Q: What surface of OR486, a synthetic construct, does this antibody Fv cover?

Target: MPSEEEEKRRAKQVAKEKILEQNPSSKVQVRRVQKQGNTIRVELEITENGKKTNITVEVEKQGNTFTVKRITETVGSLEHHHHHH

Starting binder: VH: DVQLQESGPSLVKPSQTLSLTCSVTGDSITSDDWSWIRKFPGNRLEYMGYVDTDGNTYYNPSLKSRISITRDTSKNQYYLDLNSVTTEDTATYYCANDHLEYWGQGTLVTVSA VL: DIVLTQSPATLSVTPGNSVSLSCRASQSVERSLHWYQQKSHESPRLLIKYASYSESGIPSRFRGRGRGTRFRLSINSVETEDFGMYFCQQDLVSPDTFGGGTKLEIK

Folding the sequences together gives this model.
């Protein structure tokens, strides 16, 4: 079983690559990583054309596989859920 | 914009501790992972380790018994300590953020008697 | 540790010509392979992240491709400012490792 540090590292990599897939010209910075059971929440700040957007990517660990389960965009004080595989 | 600057001695004697500081501006050090990388004579790069947003560390196993990475969030700085250095630790040392997007300018540290 | 083998070690090119640099991993690194440029007396500069995504501000003449164990960095119409060292780096499997570099020099 990977350590918590390795799990967080894998979750960050999966999340950043997923966001770059959808936003290839963006700059993506990880702001916070939190583990809750088999779910790892990766909070990202995305900069595109000078505008900053906060995104939370939920990554689920199943064995050695890390899969993006949900992407939530935060606009001001509101969260917007985006369905994603 | 994020900027990183290494500082510390350029000459260290064998068996001593090499201590370097990375000063970060343009972002809080609690908002990213922060790494140390070194480049040996002959252009070989080695990833040394990082400190994450929670203050936890990862170290390259080749250095694990000698390396310590710490941070001071009030100064927005993080640090490298490398114990028991030998001449084989002579290198240019770089600080960088996660995924190595921003690098400091590098500081050459020579280990000699 | 994952070994990244870069070839050729030195590549001589006349400005205006195009080149392709190779990086081969000893085991799959998926797409977690990144390319850096380092000119004399400068810090490394990230060019390409995750095999094929250009970092902001990188000229379009730099393009990356690959997945798994085989990766290439292409430079179309090499310019005089492109001469220097090029490194690949993987960060999928701890510890992170770098290739030995390719020196791009004027022919």
């Amino acid at each position: 079983m990977p350590s918590e540090e390795e799990e967080k590292r894998r979750a960050k990599q999966v999340a950043k690559e997923k966001i770059l897939e959808q936003n290839p010209s963006s700059k993506v910075q990880v702001r916070r990583v939190q583990k809750q059971g088999n779910t790892i929440r990766v909070e990202l700040e995305i900069t595109e054309n000078g505008k900053k957007t906060n995104i939370t990517v939920e990554v689920e660990k199943q064995g050695n596989t890390f899969t993006v389960k949900r992407i939530t965009e935060t606009v001001g004080s509101l969260e917007h859920h985006h369905h994603h595989h | 914009d994020v900027q990183l600057q290494e500082s510390g001695p350029s000459l260290v004697k064998p068996s001593q501790t090499l201590s370097l500081t990375c000063s970060v501006t343009g972002d809080s050090i609690t908002s990213d992972d922060w790494s140390w990388i070194r480049k040996f004579p002959g252009n070989r790069l080695e990833y040394m380790g990082y400190v994450d947003t929670d203050g936890n560390t990862y170290y390259n196993p080749s250095l694990k018994s000698r390396i310590s990475i710490t941070r001071d969030t009030s100064k927005n700085q993080y640090y490298l300590d490398l114990n028991s250095v030998t001449t084989e630790d002579t290198a240019t040392y770089y600080c960088a953020n996660d995924h190595l997007e921003y690098w400091g300018q590098g500081t050459l540290v020579t280990v000699s008697a | 540790d994952i070994v990244l083998t870069q070839s050729p070690a030195t590549l001589s090119v006349t400005p205006g010509n195009s080149v392709s640099l190779s990086c081969r991993a000893s085991q799959s690194v998926e797409r977690s392979l990144h390319w850096y440029q380092q000119k004399s007396h400068e810090s490394p500069r990230l060019l390409i992240k995750y095999a094929s995504y250009s970092e902001s501000g990188i000229p379009s003449r730099f393009r990356g491709r690959g997945r798994g164990t085989r990766f290439r960095l292409s430079i179309n119409s090499v310019e005089t400012e492109d001469f220097g060292m090029y490194f690949c780096q993987q960060d999928l499997v701890s510890p992170d490792t770098f290739g030995g570099g390719t020196k791009l020099e004027i022919k």

A: It covers a charged helix, the following loop and a strand rich in basic residues. The light chain (LC) lies mostly along the helix, while the heavy chain (HC) spans helix and strand. All structures and binding effects here come from computation rather than measurement.

Binder residues carry HC or LC and are numbered sequentially along each chain; unprefixed residues are the target's. The baseline is the best design so far.

Q: Does LC S94E weaken binding?

A: Yes, it is predicted to. LC Ser94, in CDR-L3, hydrogen-bonds to Glu6 on the helix. The glutamate cannot be placed reliably, so repulsion between the two acids is only a plausible explanation. The starting design remains the baseline.

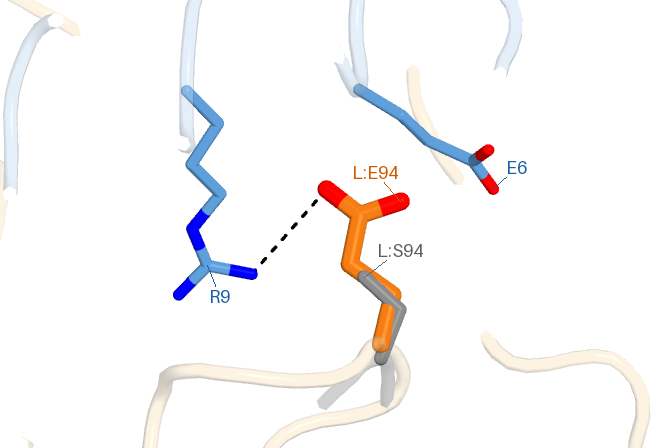
LC S94E near Glu6 and Arg9, with the old side chain gray, the new one orange and target residues blue. Throughout, dashed lines are the polar contacts of just the one model drawn; some don't hold up in repeat predictions, and the text doesn't count them.

Q: Is binding better after LC D91N, or not?

A: Not better; the prediction is about unchanged. This CDR-L3 position keeps its backbone hydrogen bond to Gln13, the amide adds another, and HC Asp98 gains a salt bridge to Lys12. The extra contacts bring no evident benefit, so LC Asp91 stays.

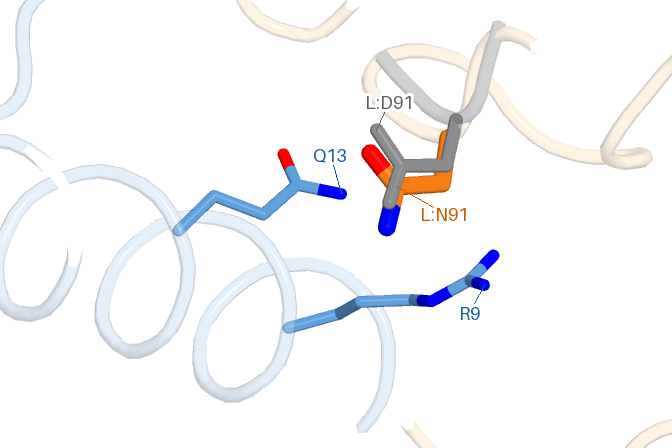
LC D91N beside Arg9 and Gln13.

Q: What would you expect from HC D32G?

A: Expect stronger binding, probably. HC Asp32, in CDR-H1, only grazes Gln29, whereas glycine forms a backbone-to-backbone hydrogen bond with Arg31. Removing the side chain may let the loop approach the strand.

Elsewhere, HC Tyr58 meets Glu5, LC Tyr50 meets Gln13, and LC Lys49 hydrogen-bonds to the Ser26 backbone. This design becomes the baseline.

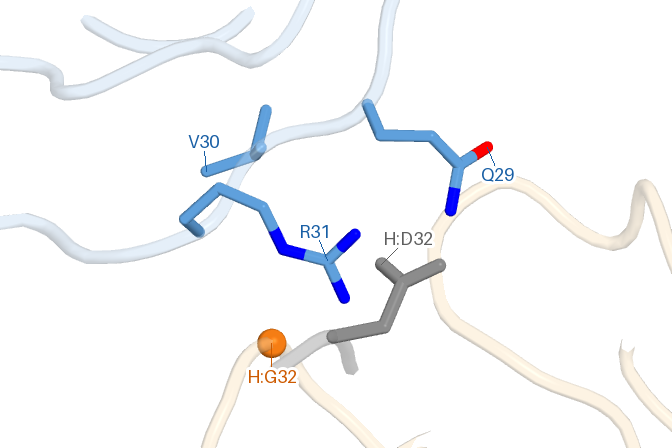
HC D32G alongside Gln29, Val30 and Arg31.

Q: Would HC T53Y be worth keeping?

A: Yes, predicted binding improves with it. HC Thr53, in CDR-H2, hardly reaches Arg31. Tyrosine lies against Arg32 and Val33 and hydrogen-bonds to the Val33 backbone, suggesting that a long ring with a polar tip suits this strand.

HC Asp54 also gains a salt bridge to Arg32 and LC Ser94 a hydrogen bond to Arg9, while HC Tyr58 leaves Glu5. The replacement is carried forward.

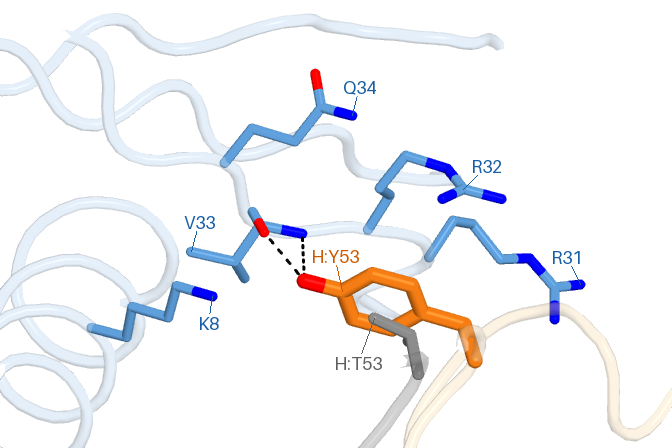
HC T53Y with Lys8, Arg31, Arg32, Val33 and Gln34.

Q: How does HC D27E compare with the baseline?

A: It is predicted to underperform. HC Asp27, in CDR-H1, forms a salt bridge with Arg31; the longer glutamate hydrogen-bonds to Gln29 instead. HC Asp54 loses its bridge to Arg32, and LC Tyr50 its contact with Gln13.

A new backbone bond from HC Gly32 to Val30 and a bridge from HC Asp98 to Lys16 apparently fail to compensate. With charge unchanged, length seems to matter, and the aspartate stays.

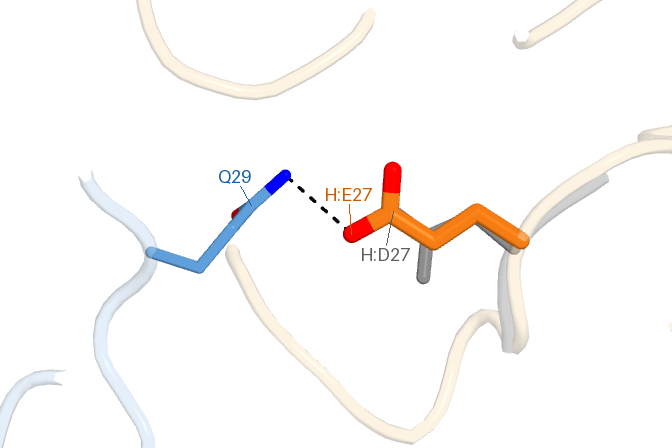
HC D27E near Gln29, with the old binder superimposed on the new pose.

Q: Does HC D98P strengthen or weaken the complex?

A: Neither, in the model. HC Asp98, in CDR-H3, brushes Lys12 and Val30, and proline brushes only Val30. HC Tyr58 regains Glu5 and HC Glu101 hydrogen-bonds to Gln29, but LC Ser94 loses its bond to Arg9. These shifts may cancel out. The baseline stands.

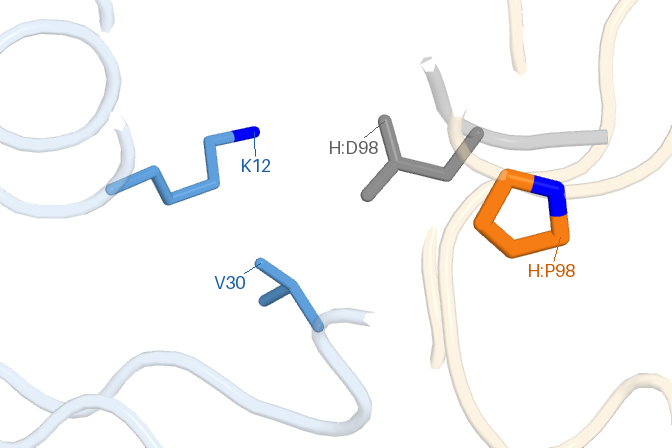
HC D98P beside Lys12 and Val30.

Q: Do LC R31K and LC L92A together weaken binding?

A: Yes, computed binding is weaker. LC Arg31, in CDR-L1, rests against Glu17 and forms a salt bridge with it; lysine keeps the contact without the bridge. LC Leu92 lies against Arg10, whereas alanine scarcely reaches Arg10 or Gln13.

HC Asp54 also loses its bridge to Arg32, although HC Ser31, HC Tyr58 and LC Tyr53 gain packing. Either replacement could be responsible, and neither is kept.

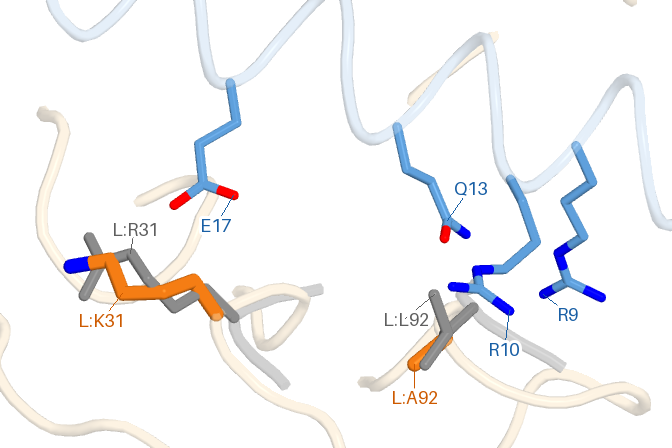
LC R31K and LC L92A with Arg9, Arg10, Gln13 and Glu17.

Q: Is binding better after HC D33Y, or not?

A: Better, yes, by prediction. HC Asp33, in CDR-H1, forms a salt bridge with Lys12. Tyrosine trades that for packing against Lys12, Val30 and Val33, spanning helix and strand. The valines and the lysine's hydrocarbon stem probably offer a nonpolar patch that suits a ring.

LC Tyr53 gains contact with Glu21 and LC Ser56 with Lys27, while HC Tyr53 gives up its packing against Val33. This is the new baseline.

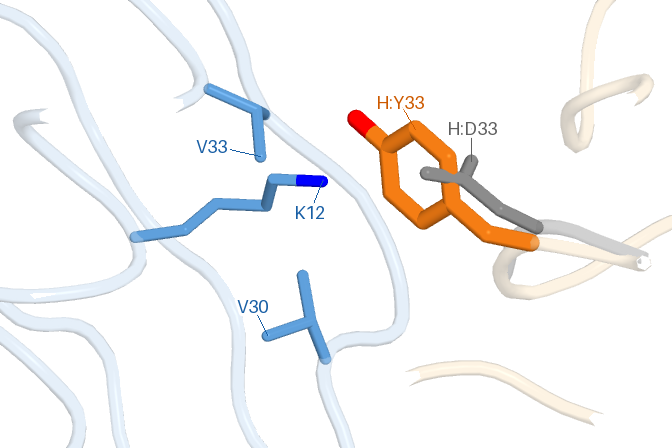
HC D33Y among Lys12, Val30 and Val33.

Q: What would you expect from HC H99S combined with LC L92Y?

A: Expect stronger binding, probably. HC His99, in CDR-H3, presses against Lys16 and hydrogen-bonds to it; serine keeps the bond with less bulk. LC Tyr92 preserves leucine's packing against Arg10 and adds a hydrogen bond to it.

LC Glu30 loses a salt bridge to Arg10, and LC Asp91 a hydrogen bond to Gln13. The gain cannot be assigned to either replacement alone, and both enter the baseline.

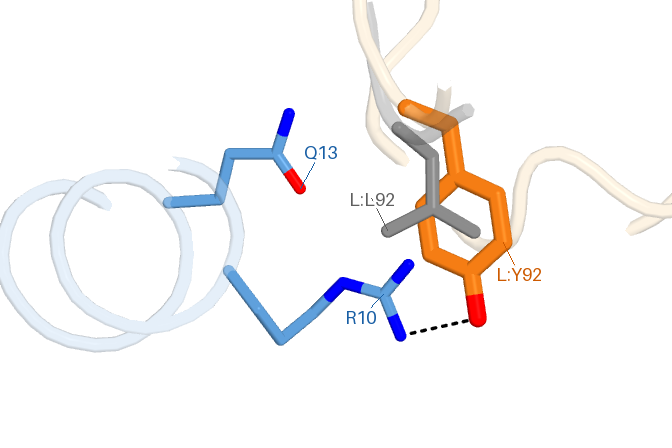
LC L92Y beside Arg10 and Gln13.

Q: Would HC S31R be worth keeping?

A: Not especially; predicted binding barely changes. HC Ser31 only skims the target's Arg31. Arginine lies against that residue and forms a salt bridge with Glu45, but bringing two positive charges together may offset the benefit. The serine stays.

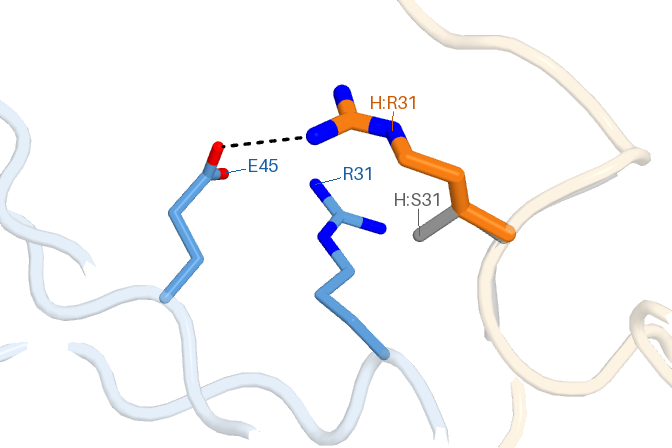
HC S31R with the target's Arg31 and Glu45.

Q: How does LC V93Q compare with the baseline?

A: It is expected to match it. LC Val93 has only glancing contact with Glu6, Arg9 and Arg10, and glutamine with Glu6 and Arg9. Neither engages the helix much, which may explain the tolerance. The valine is retained.

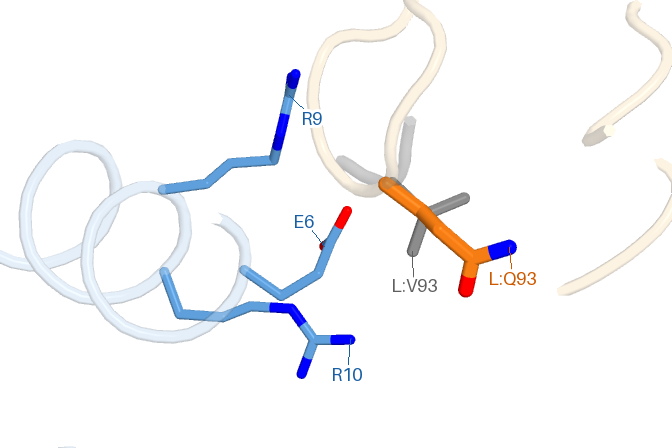
LC V93Q near Glu6, Arg9 and Arg10.

Q: Does HC E101D strengthen or weaken the complex?

A: Neither, as computed. HC Glu101, in CDR-H3, lies against Lys27 and forms a salt bridge with it. The shorter aspartate hydrogen-bonds to Gln29 instead, exchanging one polar contact for another. The baseline is unchanged.

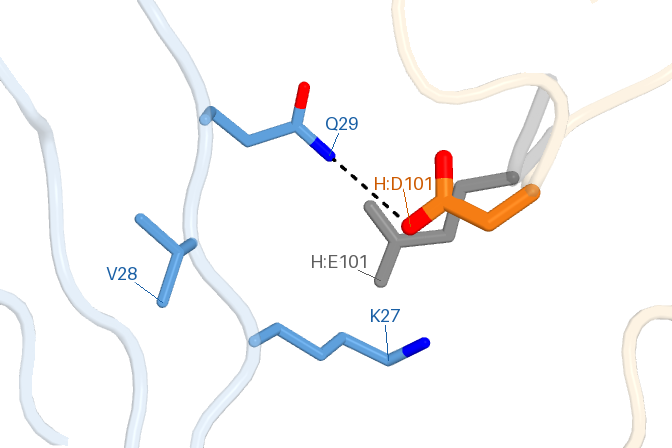
HC E101D alongside Lys27, Val28 and Gln29.

Q: Does HC E101S weaken binding?

A: No, predicted binding looks unaffected, although serine makes no lasting contact with the target. Taken with the aspartate result, this suggests the bridge to Lys27 is dispensable, perhaps because LC Glu55 also pairs with that lysine. HC Glu101 stays.

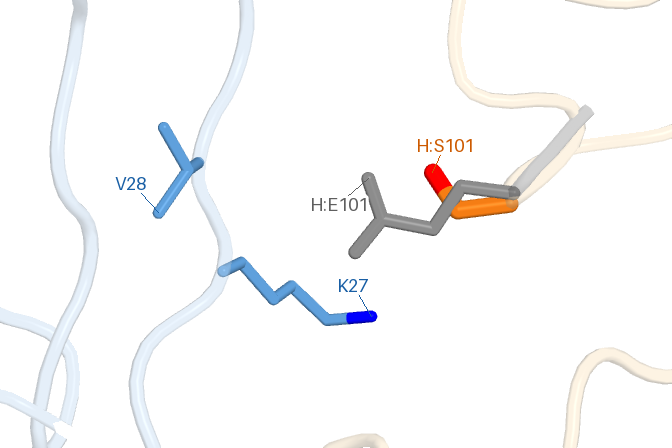
HC E101S near Lys27 and Val28.

Q: Is binding better after LC Y50L, or not?

A: Not better; it is modelled as about the same. LC Tyr50, in CDR-L2, covers Gln13, Lys16 and Leu20, while leucine covers Lys16 and Glu17. HC Tyr33 loses contact with Lys12, and HC Asp98 loses a bridge it makes to Lys16 in the current baseline. The contacts don't explain why these losses cost so little. The tyrosine remains.

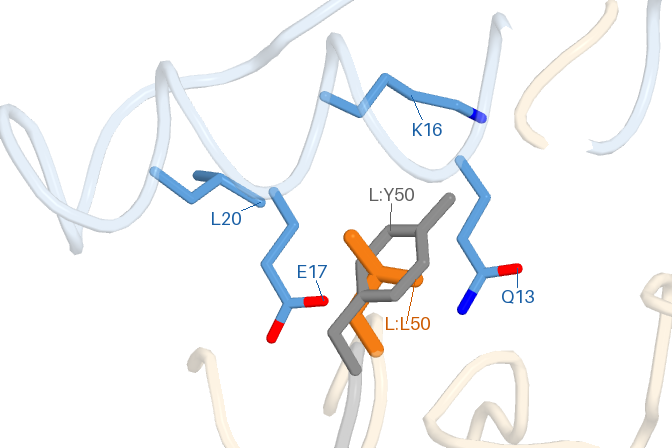
LC Y50L with Gln13, Lys16, Glu17 and Leu20.

Q: What would you expect from LC Y92R?

A: Expect roughly unchanged binding. Arginine still lies against Arg10, though it loses tyrosine's hydrogen bond and brings a like charge close. Packing by a large side chain may therefore matter more here than that bond. LC Tyr92 is kept.

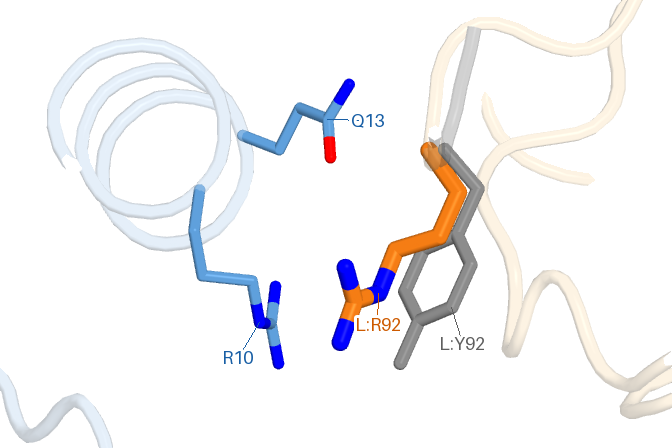
LC Y92R beside Arg10 and Gln13.

Q: Would HC Y50F be worth keeping?

A: Not especially; computed binding hardly moves. Either ring at this CDR-H2 position only grazes Glu5, so the hydroxyl appears to contribute little. The baseline stands.

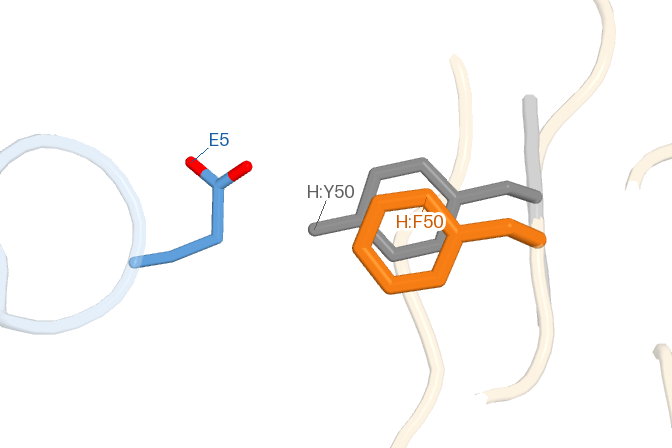
HC Y50F near Glu5.

Q: How does HC Y50K compare with the baseline?

A: It is predicted to roughly match it. In place of tyrosine's faint contact with Glu5, lysine puts a positive charge near Arg9 and Lys12. HC Tyr33 loses its packing against Val30 and Val33, and HC Asp98 its bridge to Lys16. These changes look unfavorable and leave the outcome unexplained. HC Tyr50 stays.

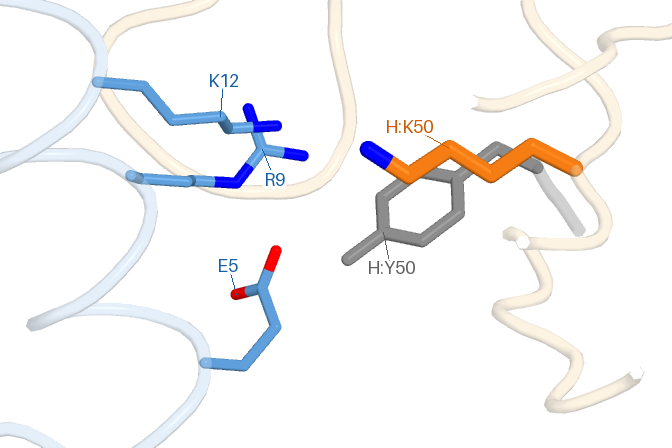
HC Y50K with Glu5, Arg9 and Lys12.

Q: Does LC E55D strengthen or weaken the complex?

A: Neither, by prediction. Both acids form a salt bridge from CDR-L2 to Lys27, whose flexible side chain can presumably accommodate either length. LC Glu55 is retained.

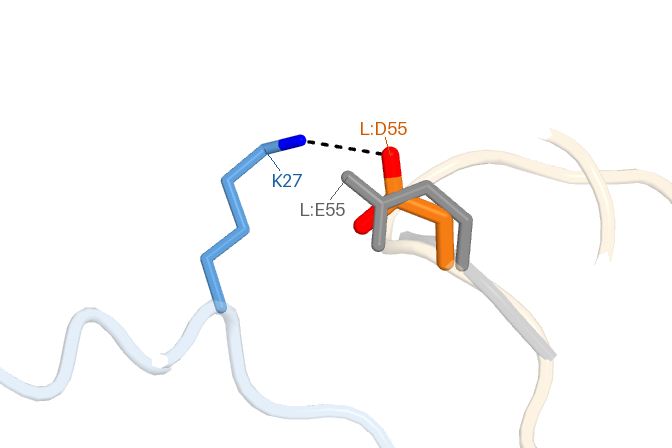
LC E55D beside Lys27.

Q: Which design is best overall?

A: The one carrying HC D32G, HC D33Y, HC T53Y, HC H99S and LC L92Y. It is predicted to be far better than the start, and its interface is modelled with confidence.

Final binder: VH: DVQLQESGPSLVKPSQTLSLTCSVTGDSITSGYWSWIRKFPGNRLEYMGYVDYDGNTYYNPSLKSRISITRDTSKNQYYLDLNSVTTEDTATYYCANDSLEYWGQGTLVTVSA VL: DIVLTQSPATLSVTPGNSVSLSCRASQSVERSLHWYQQKSHESPRLLIKYASYSESGIPSRFRGRGRGTRFRLSINSVETEDFGMYFCQQDYVSPDTFGGGTKLEIK

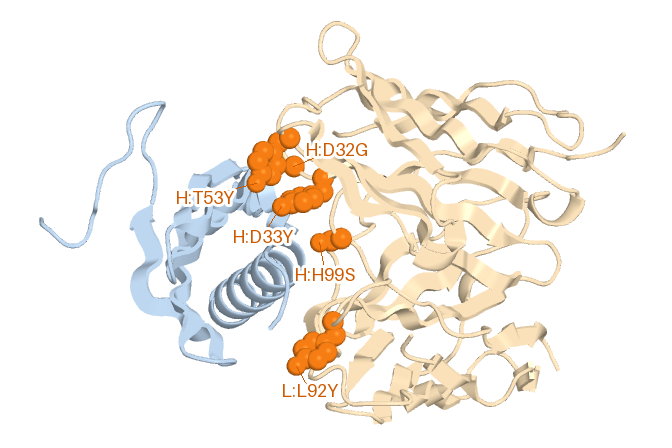
The whole final complex, with the target pale blue, the binder pale orange and side chains that differ from the start as orange spheres.

Q: What does this target want from a binder?

A: The predictions favor a close fit along the strand: glycine at HC 32 for backbone pairing with Arg31, tyrosine at HC 53 reaching Arg32 and the Val33 backbone, and tyrosine at HC 33 over Lys12 and the valines. On the helix, they favor a small hydrogen-bonding residue at HC 99, facing Lys16, combined with a large one at LC 92, facing Arg10. LC Lys49, LC Tyr50 and LC Tyr53 cover Leu20, and LC Asp96 pairs with Arg9.

They disfavor glutamate at LC 94, where serine bonds to Glu6, a longer acid at HC 27, and giving up LC Arg31's bridge to Glu17 together with bulk at LC 92. HC 50, HC 101 and LC 93 tolerate the replacements tried. Although this surface is highly charged, an added salt bridge does not reliably help; the predicted gains accompany backbone hydrogen bonds and aromatic packing.